Interviewer: This site puts small nonpolar side chains among charged ones, mostly arginines, on a surface of helix and loop. How does a binder cover the greasy parts while accommodating the charges? The target is a carboxymuconolactone decarboxylase-like domain-containing protein from unclassified Candidatus Rokubacteria, and the binder is a nanobody, numbered sequentially rather than by an antibody scheme.

Target sequence: MSDDRYQVGLGIKRRLFGEGKEHPVPAGHLAEELLRYTDEWVFGHVYTRPGLDLKTRSMLTVAALTVLGKDDYLRRHIQGALHVGVTPEELKEILMQMAFYGGIPCALKGLRIAHEEITAREQARG

Starting nanobody: EVQLVESGGGVVQPGGSLRLSCVASRIEFDDYGMAWYRQTPGNQRDWLATILSDGGAYYADSVKGRFTVSRDNAKNTVYLQMNSLRPEDTALYYCRDYYGDYWGQGTLVTVSS

In silico complex, binder last:
Amino acid sequence: MSDDRYQVGLGIKRRLFGEGKEHPVPAGHLAEELLRYTDEWVFGHVYTRPGLDLKTRSMLTVAALTVLGKDDYLRRHIQGALHVGVTPEELKEILMQMAFYGGIPCALKGLRIAHEEITAREQARG
Amino acid sequence: EVQLVESGGGVVQPGGSLRLSCVASRIEFDDYGMAWYRQTPGNQRDWLATILSDGGAYYADSVKGRFTVSRDNAKNTVYLQMNSLRPEDTALYYCRDYYGDYWGQGTLVTVSS
């Protein structure tokens, strides 16, 4: 049943983003069905495949969102990357590399977003 | 080809415990998630719990806190520990691989006073 896929997907989001940060699908939202498909298929299926661990998958997602210029999603996934153990230096290396595939302005924007999230995380931990 | 064999079912009083086992063969077990389902007569199979290849465990709300899924990759076995059993837990219990359509034949659990 797709319900197990959805519930597993929410569990993966809790591991990736943290407890209480899985943002379950809001009932009645215009995008409800598409958001549910994302939870079932991206997180409940693709992210559960054993060929890459969660940290590696998170790094790939950050790279893709940097090049695509999807800032809100990028910020969310940088938060997740830090949560699953991607280091600030690893984030810098990813974003430096993406300058040559998405252009320097996209990488500079990504570096600004990453710096903001690293700083916020250091303050919250400290 | 792929064979899943459940065992450990039986009759137990309300409040009791049972541990179910599912042994998998002819499968790269370390790479597979495994899931438990149950079925009562006339109803669809209900998902209970899933354990992924990395040991991550996920539960339906109806059994969370009472049931625990675990795996022993050296024995190609997944377990379902069922505690605080209720009459409504009476069902045929199946294991399944998470990604495919392979099902065991099931093991019967009866909870009655």
């Amino acid at each position: 049943m797709s319900d197990d896929r959805y519930q597993v997907g929410l569990g993966i989001k809790r591991r990736l983003f943290g407890e209480g940060k899985e943002h379950p699908v809001p009932a009645g939202h215009l995008a409800e069905e598409l958001l549910r498909y994302t939870d079932e298929w991206v997180f409940g299926h693709v992210y559960t495949r054993p060929g890459l661990d969660l940290k590696t998958r998170s790094m790939l997602t950050v790279a893709a969102l940097t090049v695509l210029g999807k800032d809100d999603y990028l910020r969310r996934h940088i938060q997740g990357a830090l949560h699953v153990g991607v280091t600030p230096e690893e984030l810098k290396e990813i974003l430096m590399q993406m300058a040559f595939y998405g252009g320097i302005p996209c990488a500079l924007k990504g570096l600004r977003i990453a710096h903001e999230e690293i700083t916020a995380r250091e303050q919250a931990r400290g | 080809e792929v064979q899943l064999v459940e065992s450990g079912g039986g009759v137990v009083q309300p409040g009791g415990s049972l541990r179910l086992s599912c042994v998998a063969s002819r499968i790269e077990f370390d790479d597979y998630g495994m899931a438990w389902y149950r079925q009562t007569p006339g109803n669809q199979r209900d998902w209970l719990a899933t354990i992924l290849s990395d040991g991550g465990a996920y539960y339906a709300d109806s059994v969370k806190g009472r049931f625990t899924v675990s795996r022993d990759n050296a024995k190609n076995t997944v377990y379902l520990q069922m505690n605080s059993l209720r009459p409504e837990d009476t069902a045929l219990y199946y294991c399944r691989d998470y990604y495919g359509d392979y099902w065991g034949q099931g093991t019967l659990v009866t909870v009655s006073s």

Designer: The structures and effects discussed here are computed predictions, plausible but unconfirmed by experiment. Initially, the binder's framework residues Tyr37 and Trp47 meet target Asp4. Its CDR2 loop covers target Val8, Gly11 and Thr48, with binder Asp54 forming a salt bridge to target Arg15. CDR3 reaches target Arg5 and the stretch from Gly44 to Thr48.

Interviewer: What happens with arginine in place of Asp31, alanine in place of Ser53, phenylalanine in place of Tyr58 and tryptophan in place of Tyr98?

Designer: Predicted affinity is higher, and all four carry forward. In CDR2, Phe58 gives up tyrosine's hydrogen bond to target Arg15 but packs against that residue and Ile12, alongside Val8 and Gly11. In CDR3, Trp98 adds packing on target Asp4 and bonds to Arg5 through its backbone. Positions 31 and 53 still only graze target Pro50. Broader packing may help, though no single mutation can be credited.

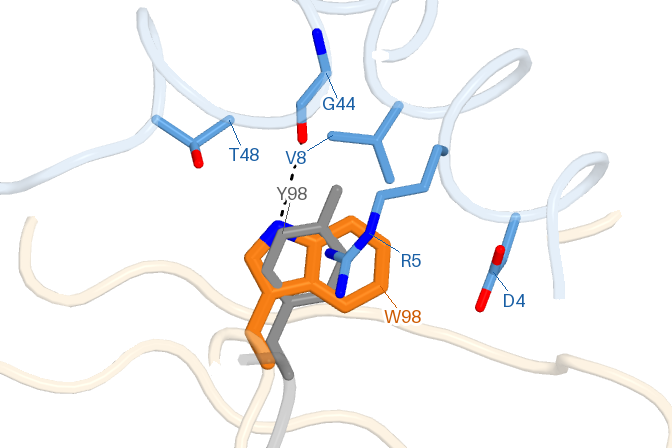
Tryptophan (orange) in place of Tyr98 (gray), with target Asp4, Arg5, Val8, Gly44 and Thr48 in blue. The close-ups each come from a single predicted structure, whose polar contacts are dashed; the description keeps to bonds found in a majority of the models.

Interviewer: And tyrosine in place of Ala53, arginine in place of Gly56, proline in place of Phe58 and isoleucine in place of Tyr99?

Designer: Predicted affinity is far lower, with no reliable binding pose. The mutant loses the rings that covered target Val8 to Arg15 and His45 to Pro50. Arg56 could also repel target Arg15, but the causes can't be separated.

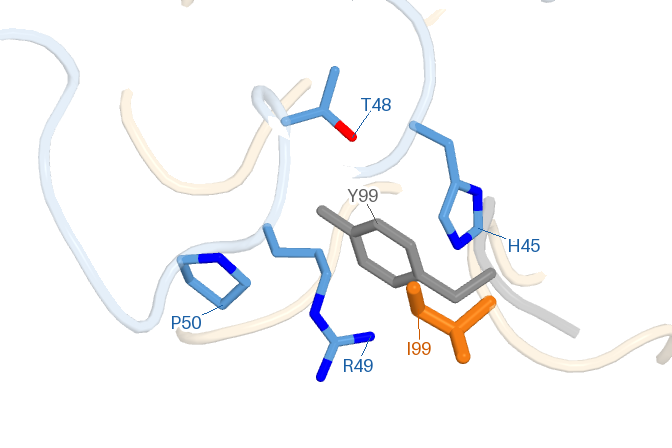
Isoleucine in place of Tyr99, overlaid on the earlier pose near target His45, Thr48, Arg49 and Pro50.

Interviewer: What about threonine in place of Leu52, leucine in place of Asp54 and arginine in place of Phe58?

Designer: These CDR2 mutations leave predicted affinity much lower and the placement uncertain. Leu52 packed on target Thr48, Asp54 paired with Arg15, and Phe58 covered a largely nonpolar patch. Removing the acid while adding a positive charge near Arg15 is plausibly costly.

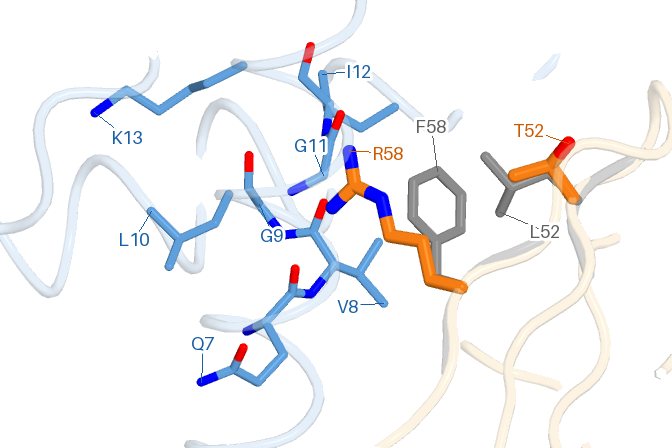
Arginine in place of Phe58 and threonine in place of Leu52, overlaid on the earlier pose near target Val8, Gly11 and Ile12.

Interviewer: Suppose we put alanine in place of Gly56, glutamine in place of Tyr99 and glycine in place of Asp101?

Designer: This mutant has higher predicted affinity and becomes the best design so far. Ala56 packs on target Arg15, which glycine only brushed. Gln99 gives up tyrosine's packing and its hydrogen bond to the target Thr48 backbone, and Gly101 makes no lasting contact. Binder Tyr32 now reaches target Pro50, and binder Arg96 no longer sits close to the like-charged target Arg5. That relief may contribute.

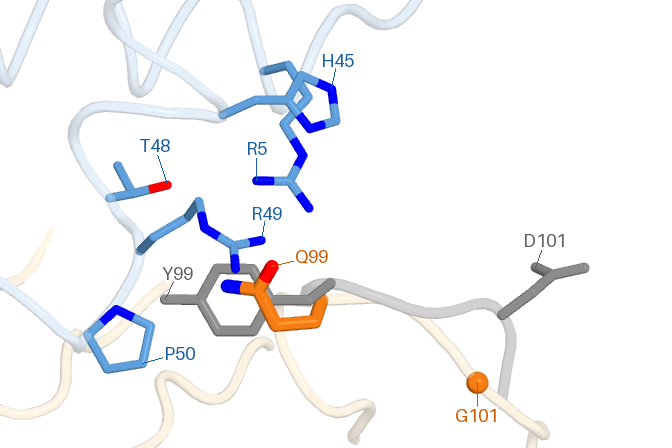
Glutamine in place of Tyr99 and glycine in place of Asp101, with target Arg5, Thr48, Arg49 and Pro50.

Interviewer: How about phenylalanine in place of Arg31, aspartate in place of Thr50, glutamine in place of Asp54 and arginine in place of Phe58?

Designer: Predicted affinity falls steeply, and no trustworthy pose emerges. On the earlier pose, the new charges at 50 and 58 would flank target Val8, which cannot pair with either, and Gln54 has no charge to offer target Arg15.

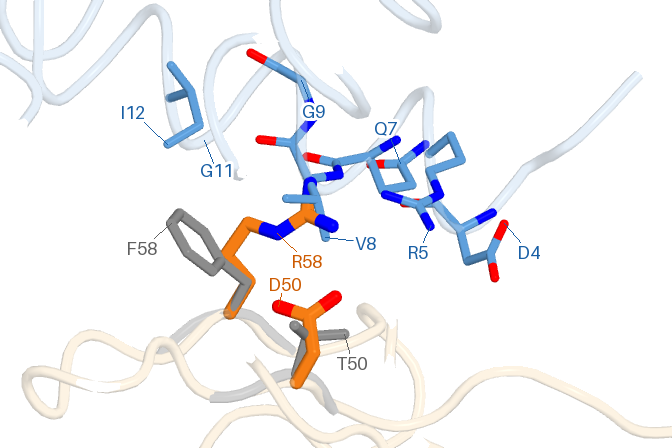
Arginine in place of Phe58 and aspartate in place of Thr50, overlaid on the earlier pose near target Val8, Gly11 and Ile12.

Interviewer: What does tyrosine in place of Trp98 do alone?

Designer: It lowers predicted affinity. Tyrosine makes hydrogen bonds to target Arg5 and the Gly44 backbone, but lacks tryptophan's packing on Asp4 and its bond to Thr48. Binder Trp47 also loses target Val8. The larger ring system seems to fit better, so it stays.

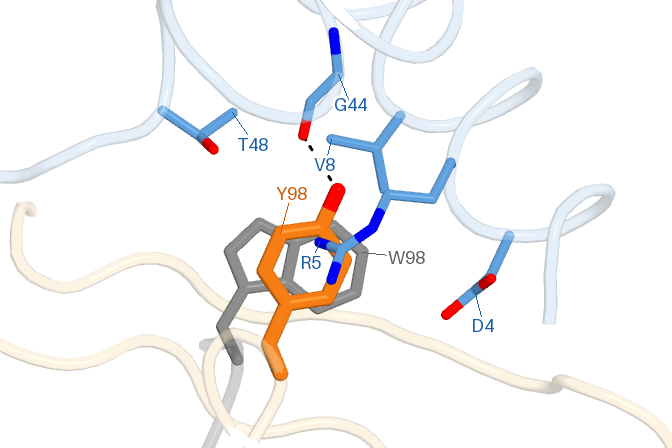
Tyrosine in place of Trp98, with target Asp4, Arg5, Val8, Gly44 and Thr48.

Interviewer: And next door, tryptophan in place of Gln99?

Designer: Predicted affinity is lower. Tryptophan packs on target His45, Thr48 and Arg49, where glutamine made only light contact, but binder Tyr32 loses target Pro50. The bulk may displace neighbouring contacts; extra packing is no guarantee of improvement.

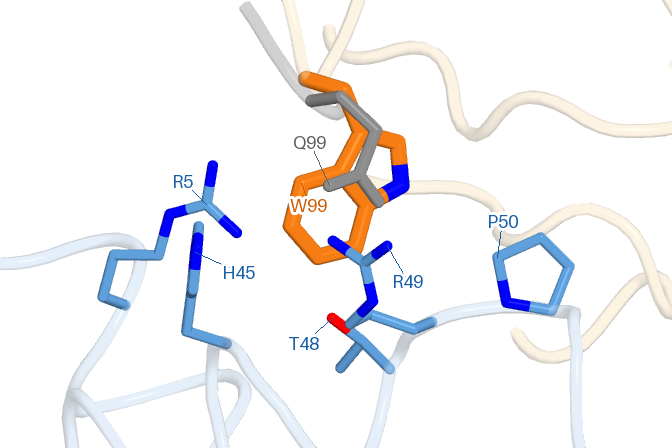
Tryptophan in place of Gln99, near target His45, Thr48, Arg49 and Pro50.

Interviewer: What comes of arginine in place of Thr50, valine in place of Leu52 and methionine in place of Phe58?

Designer: Much lower predicted affinity, without a dependable pose. Arginine may crowd target Val8, valine has less reach toward Thr48, and methionine offers no flat ring to lay over Gly11. Any of these could matter.

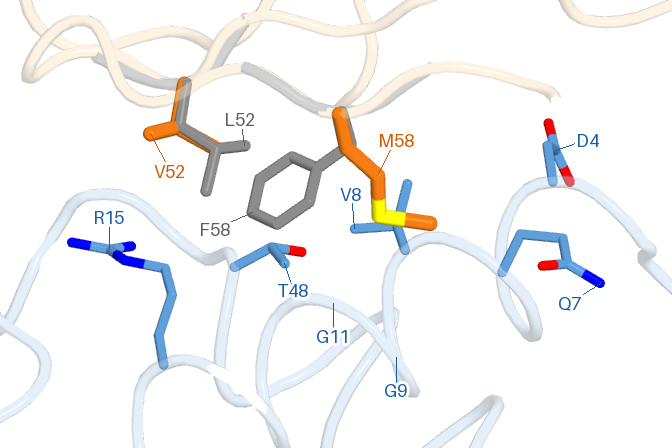
Methionine in place of Phe58 and valine in place of Leu52, overlaid on the earlier pose near target Val8, Gly11 and Thr48.

Interviewer: What about just isoleucine in place of Thr50?

Designer: Predicted affinity is far lower. Isoleucine packs on target Val8, which threonine only skimmed, and binder Gln99 gains a hydrogen bond to the target Thr48 backbone. However, binder Trp98 loses its backbone bond to target Arg5. Perhaps the larger side chain shifts the fit, though the contacts hardly explain so large a drop.

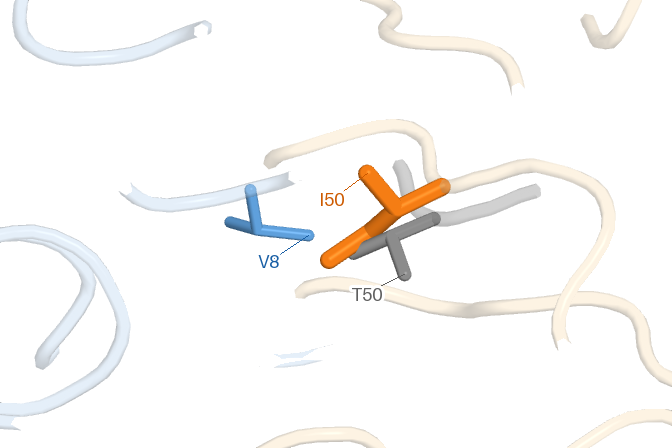
Isoleucine in place of Thr50, beside target Val8.

Interviewer: Take tyrosine in place of Arg31, leucine in place of Tyr32, aspartate in place of Phe58 and asparagine in place of Gln99.

Designer: The mutant's predicted affinity is much lower. Asp58 gains a salt bridge to target Arg14 and still touches Val8, but abandons Gly11 and Ile12. In CDR1, Leu32 loses target Pro50, while positions 31 and 99 remain marginal. An exposed ion pair may be poor compensation for lost nonpolar packing.

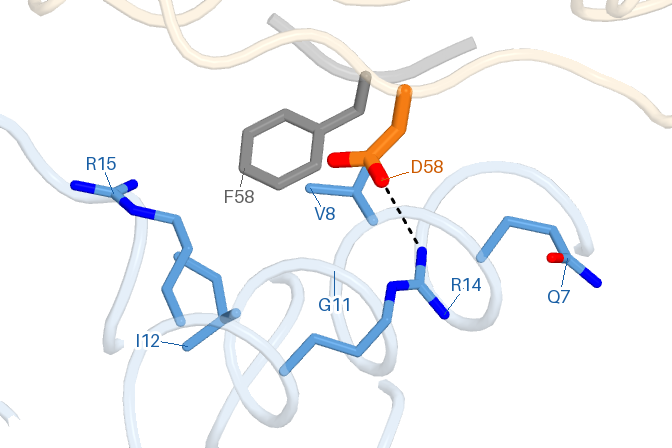
Aspartate in place of Phe58, with target Val8, Gly11, Ile12, Arg14 and Arg15.

Interviewer: And phenylalanine in place of Trp98?

Designer: Here predicted affinity is lower. Phenylalanine keeps the packing on target Asp4, Arg5 and Val8 and the backbone bond to Arg5, but has no ring NH to donate to Thr48. Together with the tyrosine result, this suggests that tryptophan suits the site by combining broad packing with a well-placed donor.

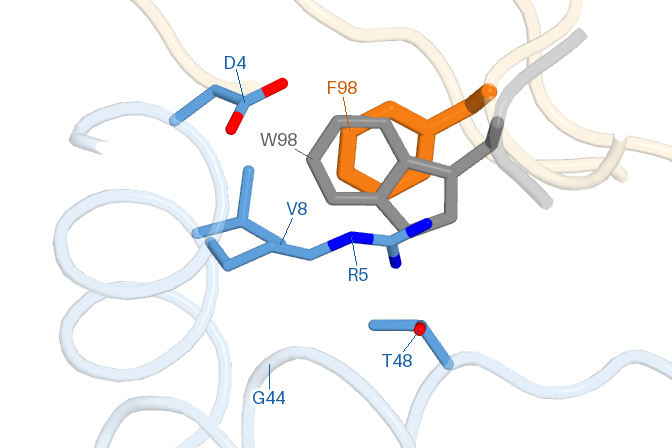
Phenylalanine in place of Trp98, with target Asp4, Arg5, Val8 and Thr48.

Interviewer: What if glutamine in place of Asp54 accompanies tyrosine in place of Trp98?

Designer: The pair gives lower predicted affinity. The salt bridge to target Arg15 disappears, as does binder Ala56's packing there. Tyr98 retains target Val8 and bonds to the Gly44 backbone, but loses Asp4, Arg5 and Thr48. Since tyrosine is unfavorable alone, glutamine's share is unclear.

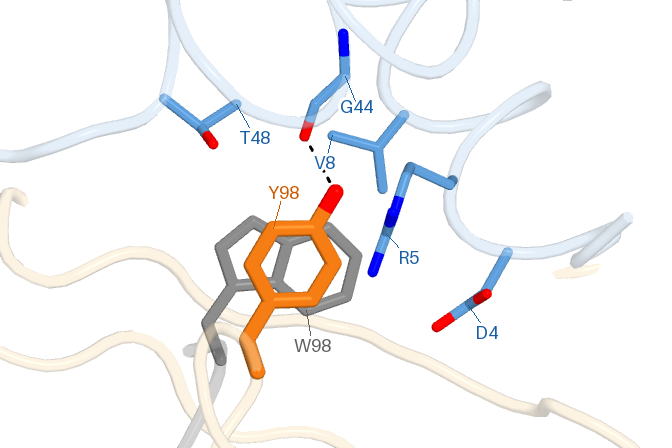
Tyrosine in place of Trp98, shown with target Asp4, Arg5, Val8, Gly44 and Thr48.

Interviewer: How do isoleucine in place of Thr50, isoleucine in place of Leu52 and serine in place of Asp54 fare?

Designer: Predicted affinity is far lower, and the pose is unresolved. Ile50 is already very costly alone, so this says little about reshaping the contact with target Thr48 or removing the charge opposite Arg15.

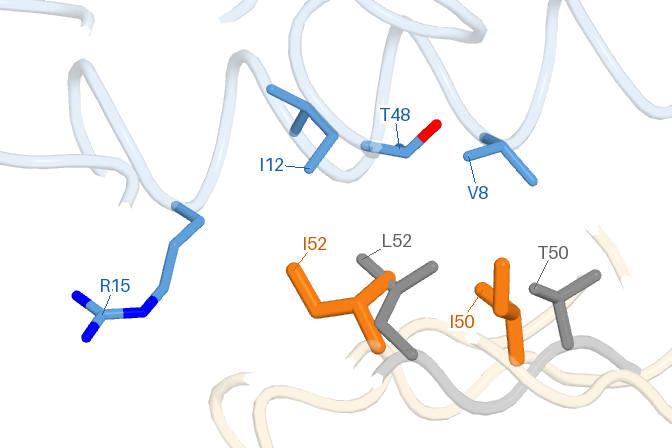
Isoleucine in place of both Leu52 and Thr50, with target Val8, Ile12, Arg15 and Thr48.

Interviewer: And lysine in place of Phe58 with alanine in place of Trp98?

Designer: Predicted affinity drops sharply, with no credible placement. Both rings packed on target Val8. Alanine probably leaves a gap there, while lysine brings charge to a nonpolar patch bordered by arginines.

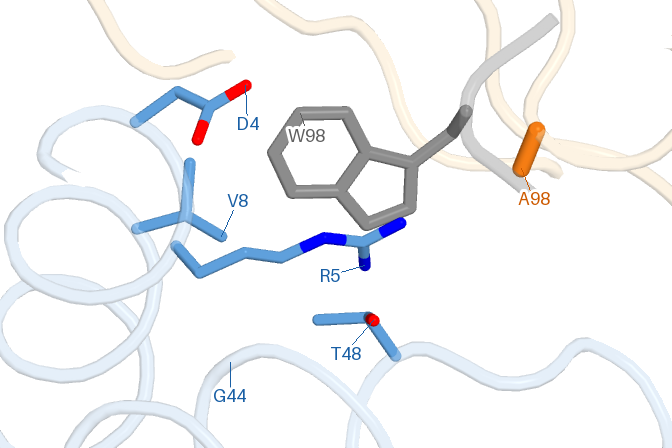
Alanine in place of Trp98, overlaid on the earlier pose near target Asp4, Arg5, Val8 and Thr48.

Interviewer: What about aspartate in place of Gly100, in CDR3?

Designer: Predicted affinity is higher, making this the best design so far. Neither residue holds a contact with the target. Binder Tyr37 and Thr50 gain packing on target Asp4 and Val8 respectively, while binder Tyr32 loses Pro50. Aspartate might restrict the loop's flexibility, but the contacts don't establish why it helps.

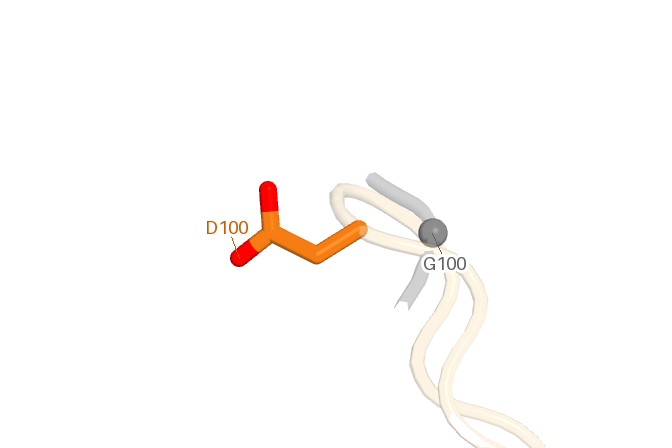
Aspartate in place of Gly100, with no target residue close enough to draw.

Interviewer: What follows from threonine in place of Asp54 and isoleucine in place of Ala56?

Designer: Lower predicted affinity. Ile56 packs on target Arg15 as alanine did, but Thr54 loses the salt bridge, and binder Thr50 slips off target Val8. The missing charge is a likely cause, although isoleucine's bulk could contribute.

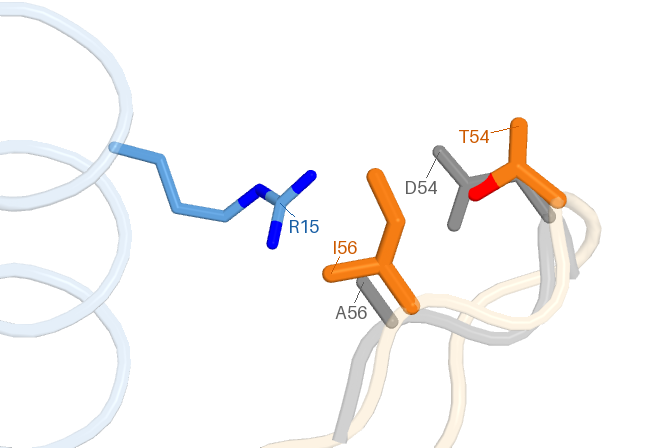
Isoleucine in place of Ala56 and threonine in place of Asp54, beside target Arg15.

Interviewer: And lysine in place of Tyr32 with valine in place of Ala53?

Designer: Predicted affinity rises, and both are kept. Val53 packs on target Pro50, where alanine had no lasting contact. Binder Gln99 also packs there and bonds to the target Thr48 backbone. Position 32 has no stable contact before or after. Covering proline's nonpolar ring is a reasonable explanation, but valine isn't tested alone.

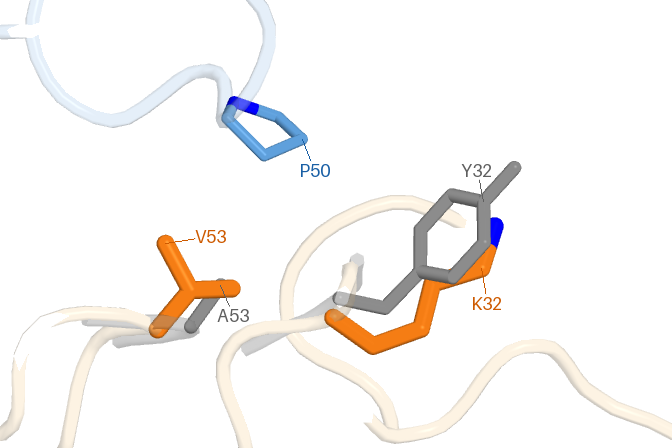
Valine in place of Ala53 and lysine in place of Tyr32, with target Pro50.

Interviewer: What about lysine in place of Arg31, proline in place of Ala56, valine in place of Arg96 and proline in place of Trp98?

Designer: Predicted affinity is much lower, and no convincing pose remains. Arg31 and Arg96 only grazed the target. Pro98 removes both the large ring and the backbone NH, probably disrupting the contacts around target Arg5, and Pro56 may distort CDR2 beside Arg15.

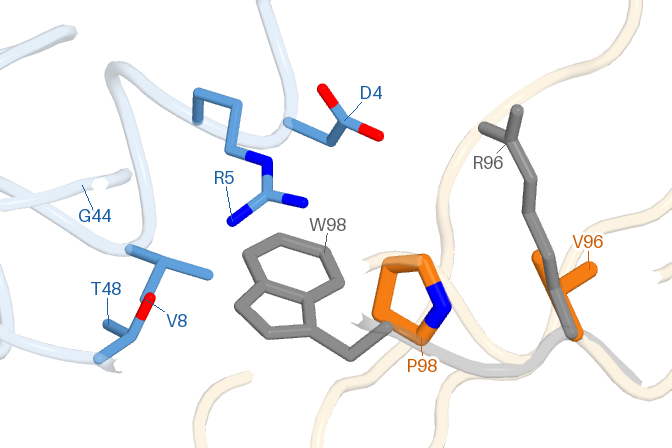
Proline in place of Trp98 and valine in place of Arg96, overlaid on the earlier pose near target Asp4, Arg5, Val8 and Thr48.

Interviewer: Which design is best overall?

Designer: The one carrying Arg31, Lys32, Val53, Ala56, Phe58, Trp98, Gln99, Asp100 and Gly101. Its predicted affinity is far higher than the starting nanobody's, and its interface is modelled with confidence, although binder Lys64 sits near the like-charged target Arg14.

Final nanobody: EVQLVESGGGVVQPGGSLRLSCVASRIEFDRKGMAWYRQTPGNQRDWLATILVDGAAFYADSVKGRFTVSRDNAKNTVYLQMNSLRPEDTALYYCRDWQDGYWGQGTLVTVSS

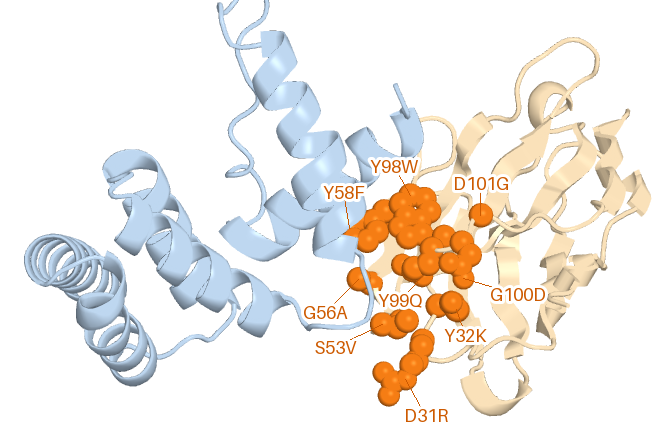
The final complex, with the target pale blue, the binder pale orange and side chains that differ from the start as orange spheres.

Interviewer: So what does this target want from a binder?

Designer: The predictions favor aromatic cover around target Val8. Binder Trp98 has the clearest support, packing on target Asp4, Arg5 and Val8 while bonding to Arg5 and Thr48. Phe58 covers target Val8, Gly11 and Ile12, though its replacements all come with other mutations. Framework Tyr37 and Trp47 complete the surface around target Asp4.

At the edges, the favored designs offer target Arg15 an acid at binder position 54 and a small side chain at 56. They meet target Thr48 and Pro50 with nonpolar Leu52 and Val53 and polar Gln99, and benefit indirectly from Asp100. The predictions argue against smaller rings at 98, tryptophan at 99 and isoleucine at 50, and less directly against a charge at 58 or losing the acid at 54.